Scientist: The target is the TfoX N-terminal domain-containing protein from Actinomycetes.

Target sequence: MTNDPNLTDRVRDALIAEESLREVSMFGGLSFMVNDKMVVNVRNNGDLLVRVAPERAPELLMRPGAAQAEMGHGRRMGDGWISVTAASVESSPQLDEWLDVAMQYNACSPPARPKSRRPRRNV

Starting minibinder sequence: SEMLERIEKLMRKNERHAQRFEEMVDPDDPEAQSLLDRYASLFAMMMQFEEALEKGDDNATEKDLNYLEREEEELVEEFIEFLEVDEDFFDQ

Predicted structure:
Amino acid sequence: MTNDPNLTDRVRDALIAEESLREVSMFGGLSFMVNDKMVVNVRNNGDLLVRVAPERAPELLMRPGAAQAEMGHGRRMGDGWISVTAASVESSPQLDEWLDVAMQYNACSPPARPKSRRPRRNV
Amino acid sequence: SEMLERIEKLMRKNERHAQRFEEMVDPDDPEAQSLLDRYASLFAMMMQFEEALEKGDDNATEKDLNYLEREEEELVEEFIEFLEVDEDFFDQ
Repeated sequence: MTNDPNLTDRVRDALIAEESLREVSMFGGLSFMVNDKMVVNVRNNGDLLVRVAPERAPELLMRPGAAQAEMGHGRRMGDGWISVTAASVESSPQLDEWLDVAMQYNACSPPARPKSRRPRRNV
Repeated sequence: SEMLERIEKLMRKNERHAQRFEEMVDPDDPEAQSLLDRYASLFAMMMQFEEALEKGDDNATEKDLNYLEREEEELVEEFIEFLEVDEDFFDQ
């Protein structure tokens, strides 16, 4: 990770109160999962991938540093996946605005079953 | 490459399973929508893995692919349990 350990730590600290918080580390990036759904991913290049309500994507894409997330040549991620530059979230208020939007979407649907029934291990 | 073919097949499987689940559930059922969004989260990770492979990123390993394949299997098991259908309902 070339990395942004400060950004990763800042995201972790902002989400620490969530009882279901789980971190998944893969391919040099780190996904923060709440309710077994991705809230954000700190990408290997230091940018954020943010999960938001699909119907809010048009307005959120107008924010500084926001762009429709794209992966692989010619493949766009679906509506509600937004790439946010690390430069646009250097301050805590800037980061918190994105995390609040992501958590609002994450919290709007409960898990289909209780989390205590089958807790996942770290990978 | 073999891993690229495997992830592309897995992504198509994920999309097919999510589409079938969406067709069978009440769109206003928040628990069903939560499960569908867990599918969307897994698909996002699959896309990131596919991109890493296409770029030749050495951090994209078979261990990561095995994890994604297992997670897909677990989500199918959870959807089968949620819908109370036979385990082979999604076999094709």

Colleague: All structures and binding outcomes here are computed, and none has been checked by experiment.

Scientist: Predict the consequence of F43Y for target engagement.

Colleague: Probably no change. The binder's Phe43, in helix 2, only grazes the target's Arg75, and tyrosine makes no lasting contact, so the added hydroxyl seems to have little to work with. The starting design remains the current lead.

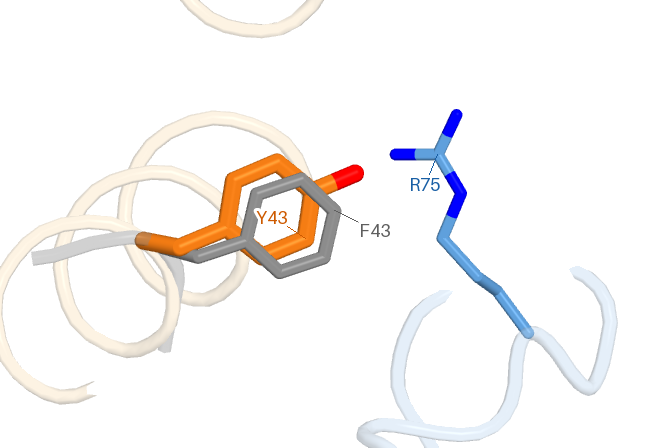
Replacement F43Y near the target's Arg75, with the old side chain gray, the new one orange and target residues blue. These views use one predicted model apiece and draw its polar contacts as dashes; the text counts only contacts that most of the models share.

Scientist: Give me a call on Q48D: keep, cut, or indifferent?

Colleague: Cut; predicted binding is far worse. The binder's Gln48, in helix 2, rests against the target's Phe27 and Met71 and hydrogen-bonds to its Asn41. With aspartate, no reliable bound arrangement emerges. A shorter, charged side chain is probably costly to bury among those greasy neighbors.

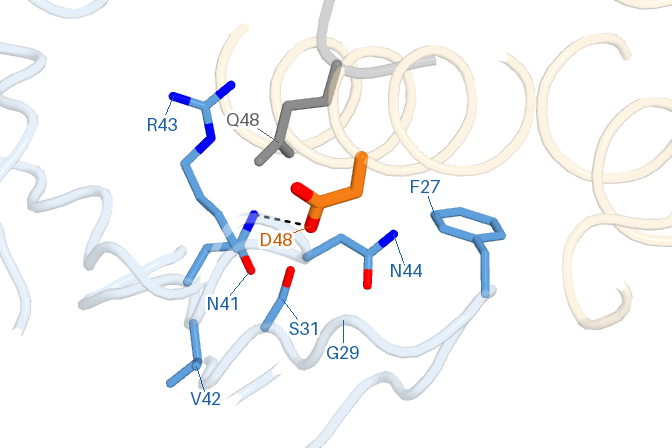
Replacement Q48D with the target's Phe27, Asn41 and Arg43.

Scientist: How does binding shift, if at all, with Q48M?

Colleague: It is predicted to shift upward. Methionine gives up the hydrogen bond but still touches the target's Phe27, Asn41 and Met71, and also reaches its Leu49. This pocket apparently favors a flexible, nonpolar side chain. The design becomes the current lead.

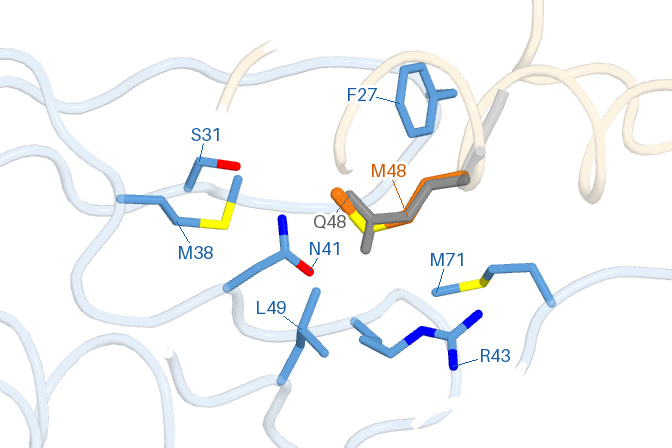
Replacement Q48M among the target's Phe27, Asn41, Leu49 and Met71.

Scientist: What do you predict for Y67F?

Colleague: Probably unchanged engagement. Either ring at this helix 3 position lies against the target's Val24 and Met26, so the hydroxyl looks dispensable. The current lead keeps Tyr67.

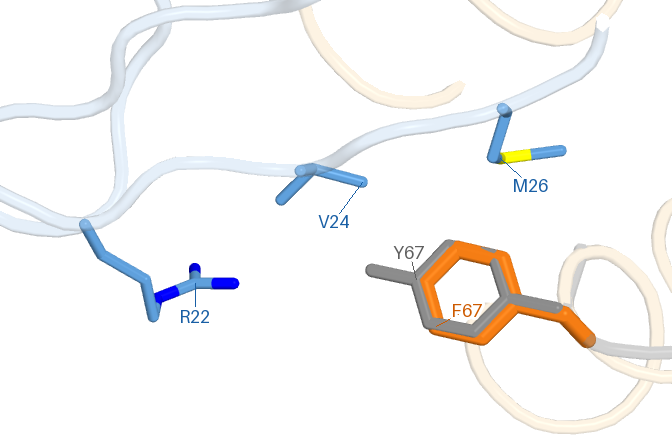
Replacement Y67F beside the target's Val24 and Met26.

Scientist: Keep, cut, or indifferent on R38K?

Colleague: Indifferent; predicted binding is flat. The binder's Arg38, in helix 2, touches the target's Asp36, Lys37 and Ala112. Lysine retains only Asp36 but forms a salt bridge with it, perhaps an even trade. Arg38 stays.

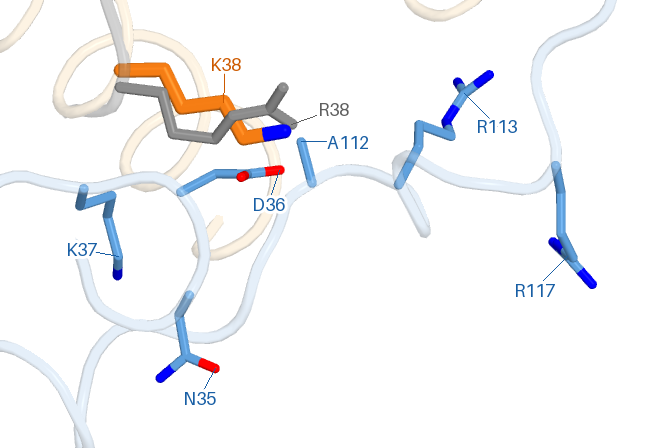
Replacement R38K with the target's Asp36, Lys37 and Ala112.

Scientist: Does binding shift with E51L+D64L?

Colleague: It shifts far downward in the prediction. The binder's Glu51, in helix 2, forms a salt bridge with the target's Arg43 and touches its Met71 and Gly72. Asp64, in helix 3, lies against the target's Met26 and Phe27. With both leucines, the binder cannot be placed with confidence. Losing the salt bridge is a plausible cause, but either replacement could be responsible.

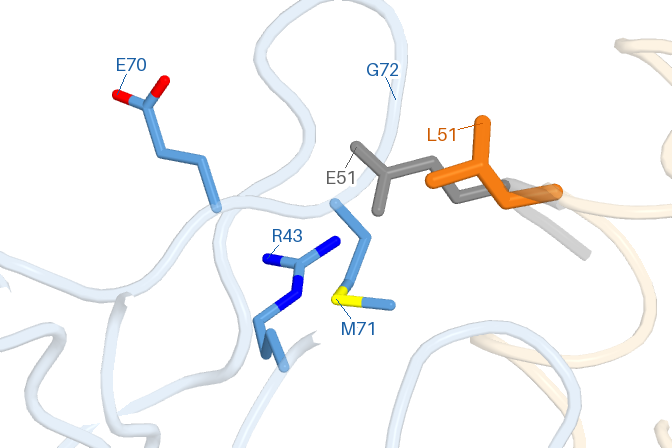
Replacement E51L near the target's Arg43, Met71 and Gly72.

Scientist: Predict what E50S does to engagement.

Colleague: Probably nothing. This helix 2 position exchanges a salt bridge with the target's Arg75 for a hydrogen bond to its His73. One polar contact may compensate for the other, and the current lead is unchanged.

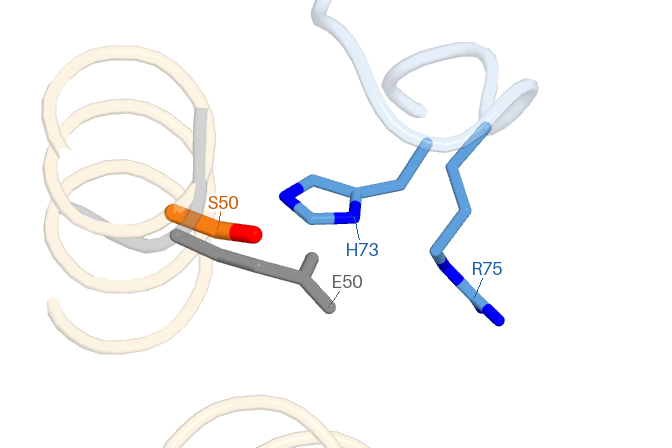
Replacement E50S with the target's His73 and Arg75.

Scientist: Your call on M47V+E51M?

Colleague: Cut; binding is expected to worsen. In helix 2, Val47 retains the target's Met71 and Met77 but loses its Arg75. Met51 gives up the salt bridge to the target's Arg43 and merely brushes its Glu70. The binder's Met48 also loses the target's Met71, and its Glu15 replaces Glu50 as the partner of the target's Arg75. Shorter reach and lost charge could both contribute.

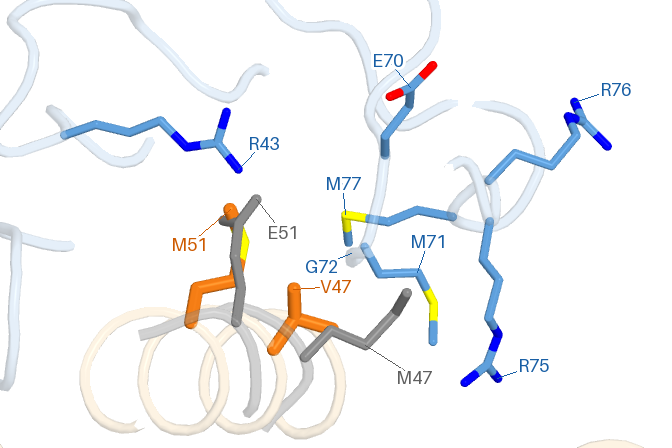
Replacements M47V+E51M near the target's Arg43, Glu70, Met71, Arg75 and Met77.

Scientist: Could you tell me how binding shifts with S34G+D37E?

Colleague: Upward, according to the prediction. Both sit in helix 2. Gly34 loses serine's hydrogen bond to the backbone of the target's Pro110 and only skims that loop. Glu37 preserves what aspartate had: a salt bridge to the target's Arg51, a hydrogen bond to its Tyr105, and contact with its Lys37. The contacts don't explain the gain, and neither replacement can take sole credit. Both join Met48 in the current lead.

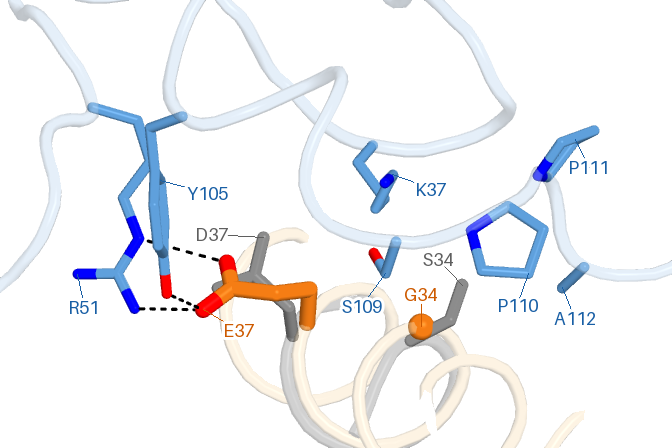
Replacements S34G+D37E with the target's Lys37, Arg51, Tyr105 and Pro110.

Scientist: What consequence do you predict for M45V?

Colleague: Probably much weaker engagement. The binder's Met45, in helix 2, reaches the target's Val24, Met33 and Met38. Valine touches the target's Met26 and Phe27 instead, and the binder's Ser41 loses its packing with the target's Met38. A short, branched side chain likely cannot fill this hydrophobic patch, and it suits a helix less well. Met45 stays.

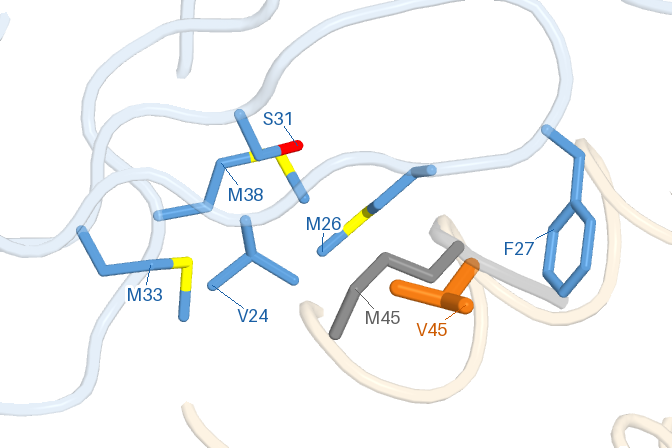
Replacement M45V among the target's Val24, Met26, Phe27, Met33 and Met38.

Scientist: Give me a call on R38D.

Colleague: Cut; predicted binding worsens. Arginine contacts the target's Asp36 and Ala112, whereas aspartate only grazes its Ala112 and Arg113. The binder moves, and its Ser41 and Met45 lose hold of the target's Met38. Since lysine is tolerated, the trouble may be a short, negative side chain near the target's Asp36.

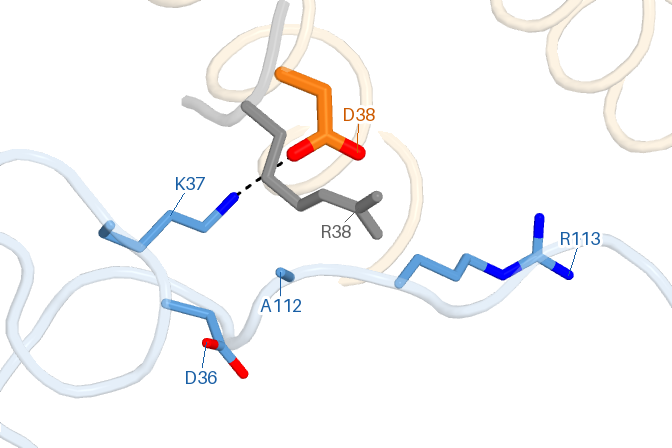
Replacement R38D near the target's Asp36, Ala112 and Arg113.

Scientist: Which way, if any, does E37D+F49R move binding?

Colleague: Sharply downward in the prediction, with no dependable bound arrangement. In the current lead, Glu37 pairs with the target's Arg51, and Phe49, also in helix 2, lies on the target's Phe27. Aspartate makes that same salt bridge in earlier designs, so I suspect the swap of an aromatic ring for a charge, though this design doesn't separate the two.

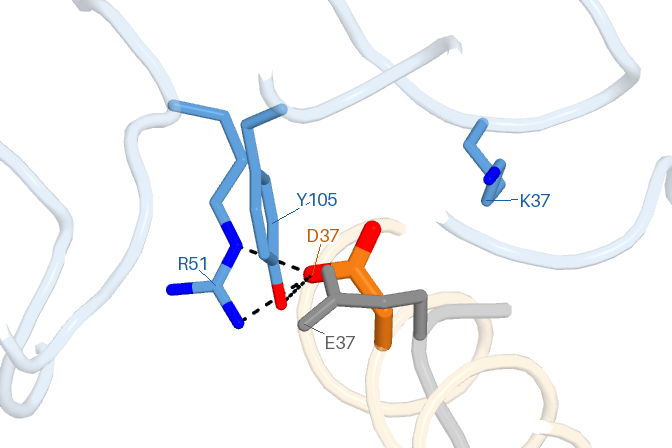
Replacement E37D with the target's Lys37, Arg51 and Tyr105.

Scientist: Predict the effect of D57Y on engagement.

Colleague: Probably weaker engagement. The binder's Asp57, in the loop between helices 2 and 3, hydrogen-bonds to the target's Asn44, which tyrosine hardly reaches. The binder's Met48 also slips off the target's Leu49. A small polar residue may fit this loop better, and Asp57 stays.

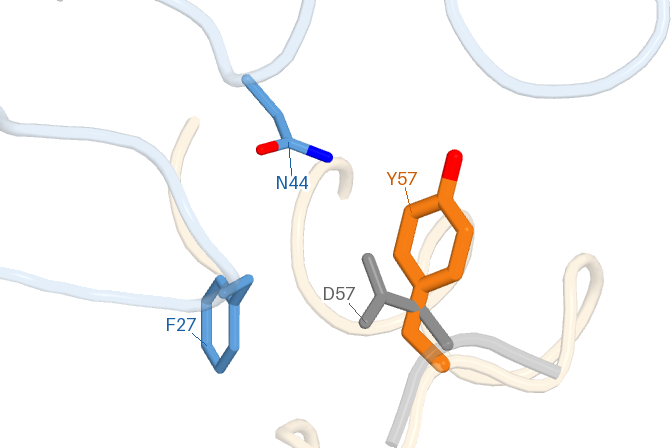
Replacement D57Y near the target's Phe27 and Asn44.

Scientist: F49D: keep, cut, or indifferent?

Colleague: Cut; modelled binding worsens. Aspartate gains a hydrogen bond to the backbone of the target's Gly28 but abandons its Phe27, as does the binder's Met48. The binder's Ala52 and Ala60 pick up that ring, but apparently cannot make up for the lost aromatic contact.

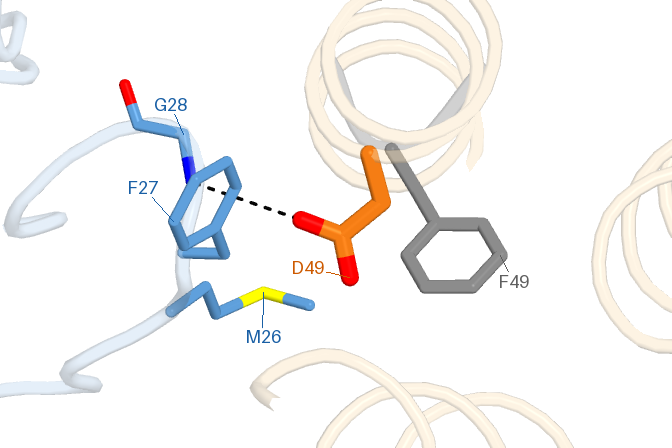
Replacement F49D with the target's Met26, Phe27 and Gly28.

Scientist: How does binding shift, if at all, with L35I?

Colleague: It is predicted to shift upward. The binder's Leu35, in helix 2, just brushes the target's Ala112, and isoleucine has no persistent target contact. However, the binder's Arg38 gains a hydrogen bond to the backbone of the target's Pro110, so the benefit may be indirect. Ile35 joins the current lead.

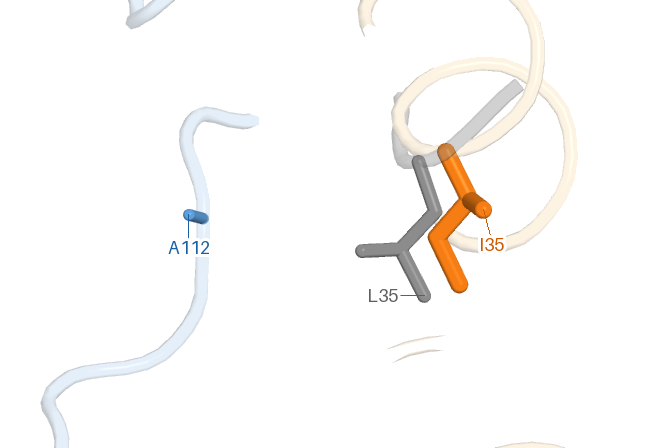
Replacement L35I near the target's Ala112.

Scientist: What is your prediction for A44K+E51W?

Colleague: Probably far weaker engagement. The binder's Ala44, in helix 2, sits against the target's Trp81, while its Glu51 pairs with the target's Arg43 and hydrogen-bonds to the Gly72 backbone. With both replaced, no trustworthy complex emerges. Lysine may crowd the ring and tryptophan cannot form the salt bridge, but their shares of the loss are unknown.

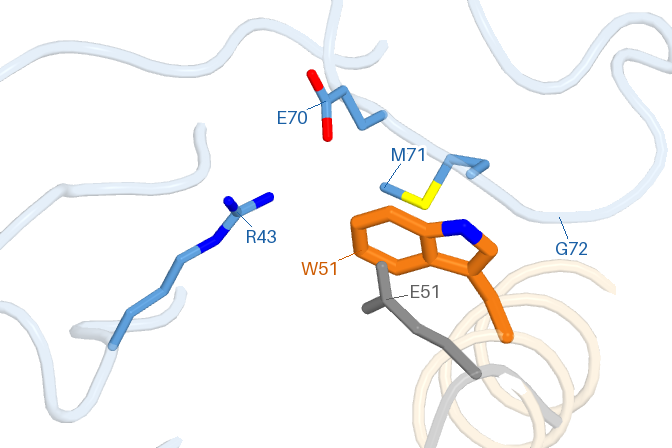
Replacement E51W near the target's Arg43, Met71 and Gly72.

Scientist: And your call on E37V+S41W?

Colleague: Cut; predicted binding is much worse. Val37 retains the target's Lys37 but loses its Arg51 and Tyr105. Trp41 spreads across the target's Met26, Met33, Met38 and Trp81, but lacks serine's hydrogen bond to the Met38 backbone, and the binder shifts. The extra hydrophobic contact seems not to repay the lost polar anchors, though either replacement might dominate.

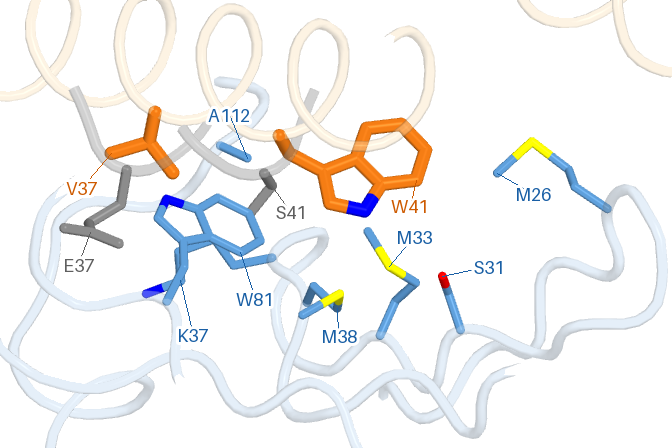
Replacements E37V+S41W with the target's Met26, Met33, Lys37, Met38 and Trp81.

Scientist: Does F82A shift binding?

Colleague: Downward, by the prediction. The binder's Phe82, in helix 3, has no regular target contact, and alanine only skims the target's Lys115, so direct contacts explain little. The binder's Arg38 does lose its hydrogen bond to the target's Pro110. Perhaps the ring supports the binder's own fold. Phe82 stays.

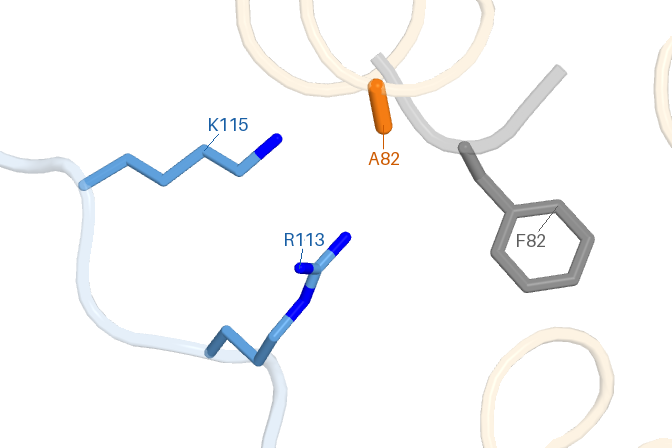
Replacement F82A near the target's Arg113 and Lys115.

Scientist: Predict the consequence of Y67V for engagement.

Colleague: Probably no change. Valine loses tyrosine's contact with the target's Met26, while the binder's Met48 gains the target's Met38 and its Ala52 gains the target's Phe27. With phenylalanine also tolerated, this position looks permissive. The current lead stands.

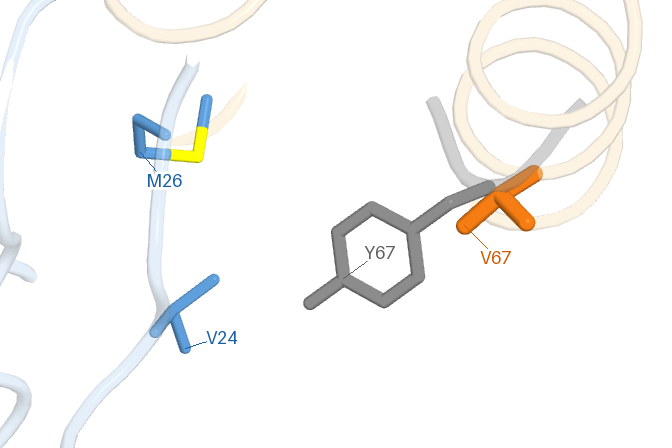
Replacement Y67V beside the target's Val24 and Met26.

Scientist: Which design is best overall?

Colleague: The one carrying S34G+L35I+D37E+Q48M. It is predicted to bind far better than the start, with a confidently modelled interface.

Final sequence: SEMLERIEKLMRKNERHAQRFEEMVDPDDPEAQGILERYASLFAMMMMFEEALEKGDDNATEKDLNYLEREEEELVEEFIEFLEVDEDFFDQ

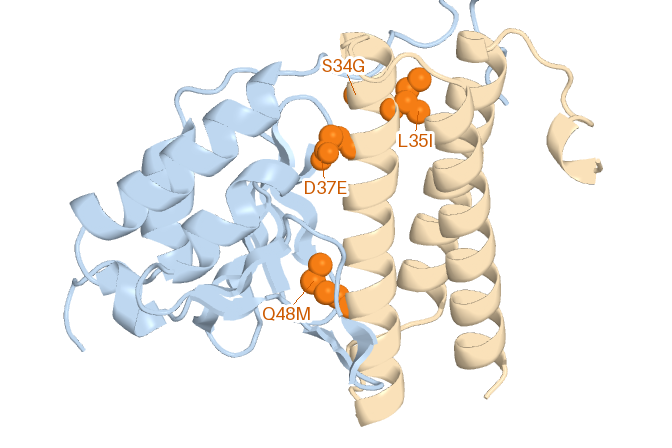
The final complex, with the target pale blue, the binder pale orange and side chains that differ from the start as orange spheres.

Scientist: What does this target want from a binder?

Colleague: The predictions favor a hydrophobic center on helix 2. That means flexible methionines at binder positions 45 and 48, facing the target's Met38 and its Phe27, Leu49 and Met71 pocket, plus an aromatic Phe49 against the target's Phe27.

Around that center, they favor a long positive residue at 38 near the target's Asp36, and acids at 37 and 51 facing its Arg51 and Arg43. They also favor keeping Ser41 and Ala44 small and Met47 long. The evidence for 37, 41, 44, 47 and 51 comes only from paired replacements, so it is less certain.

Toward the edges, Gly34 with Glu37 does well, as do Ile35, Asp57 and Phe82, while positions 43, 50 and 67 tolerate the replacements tried. The predictions argue against aspartate at 38, 48 or 49, shortening Met45, and trading polar anchors for hydrophobic bulk.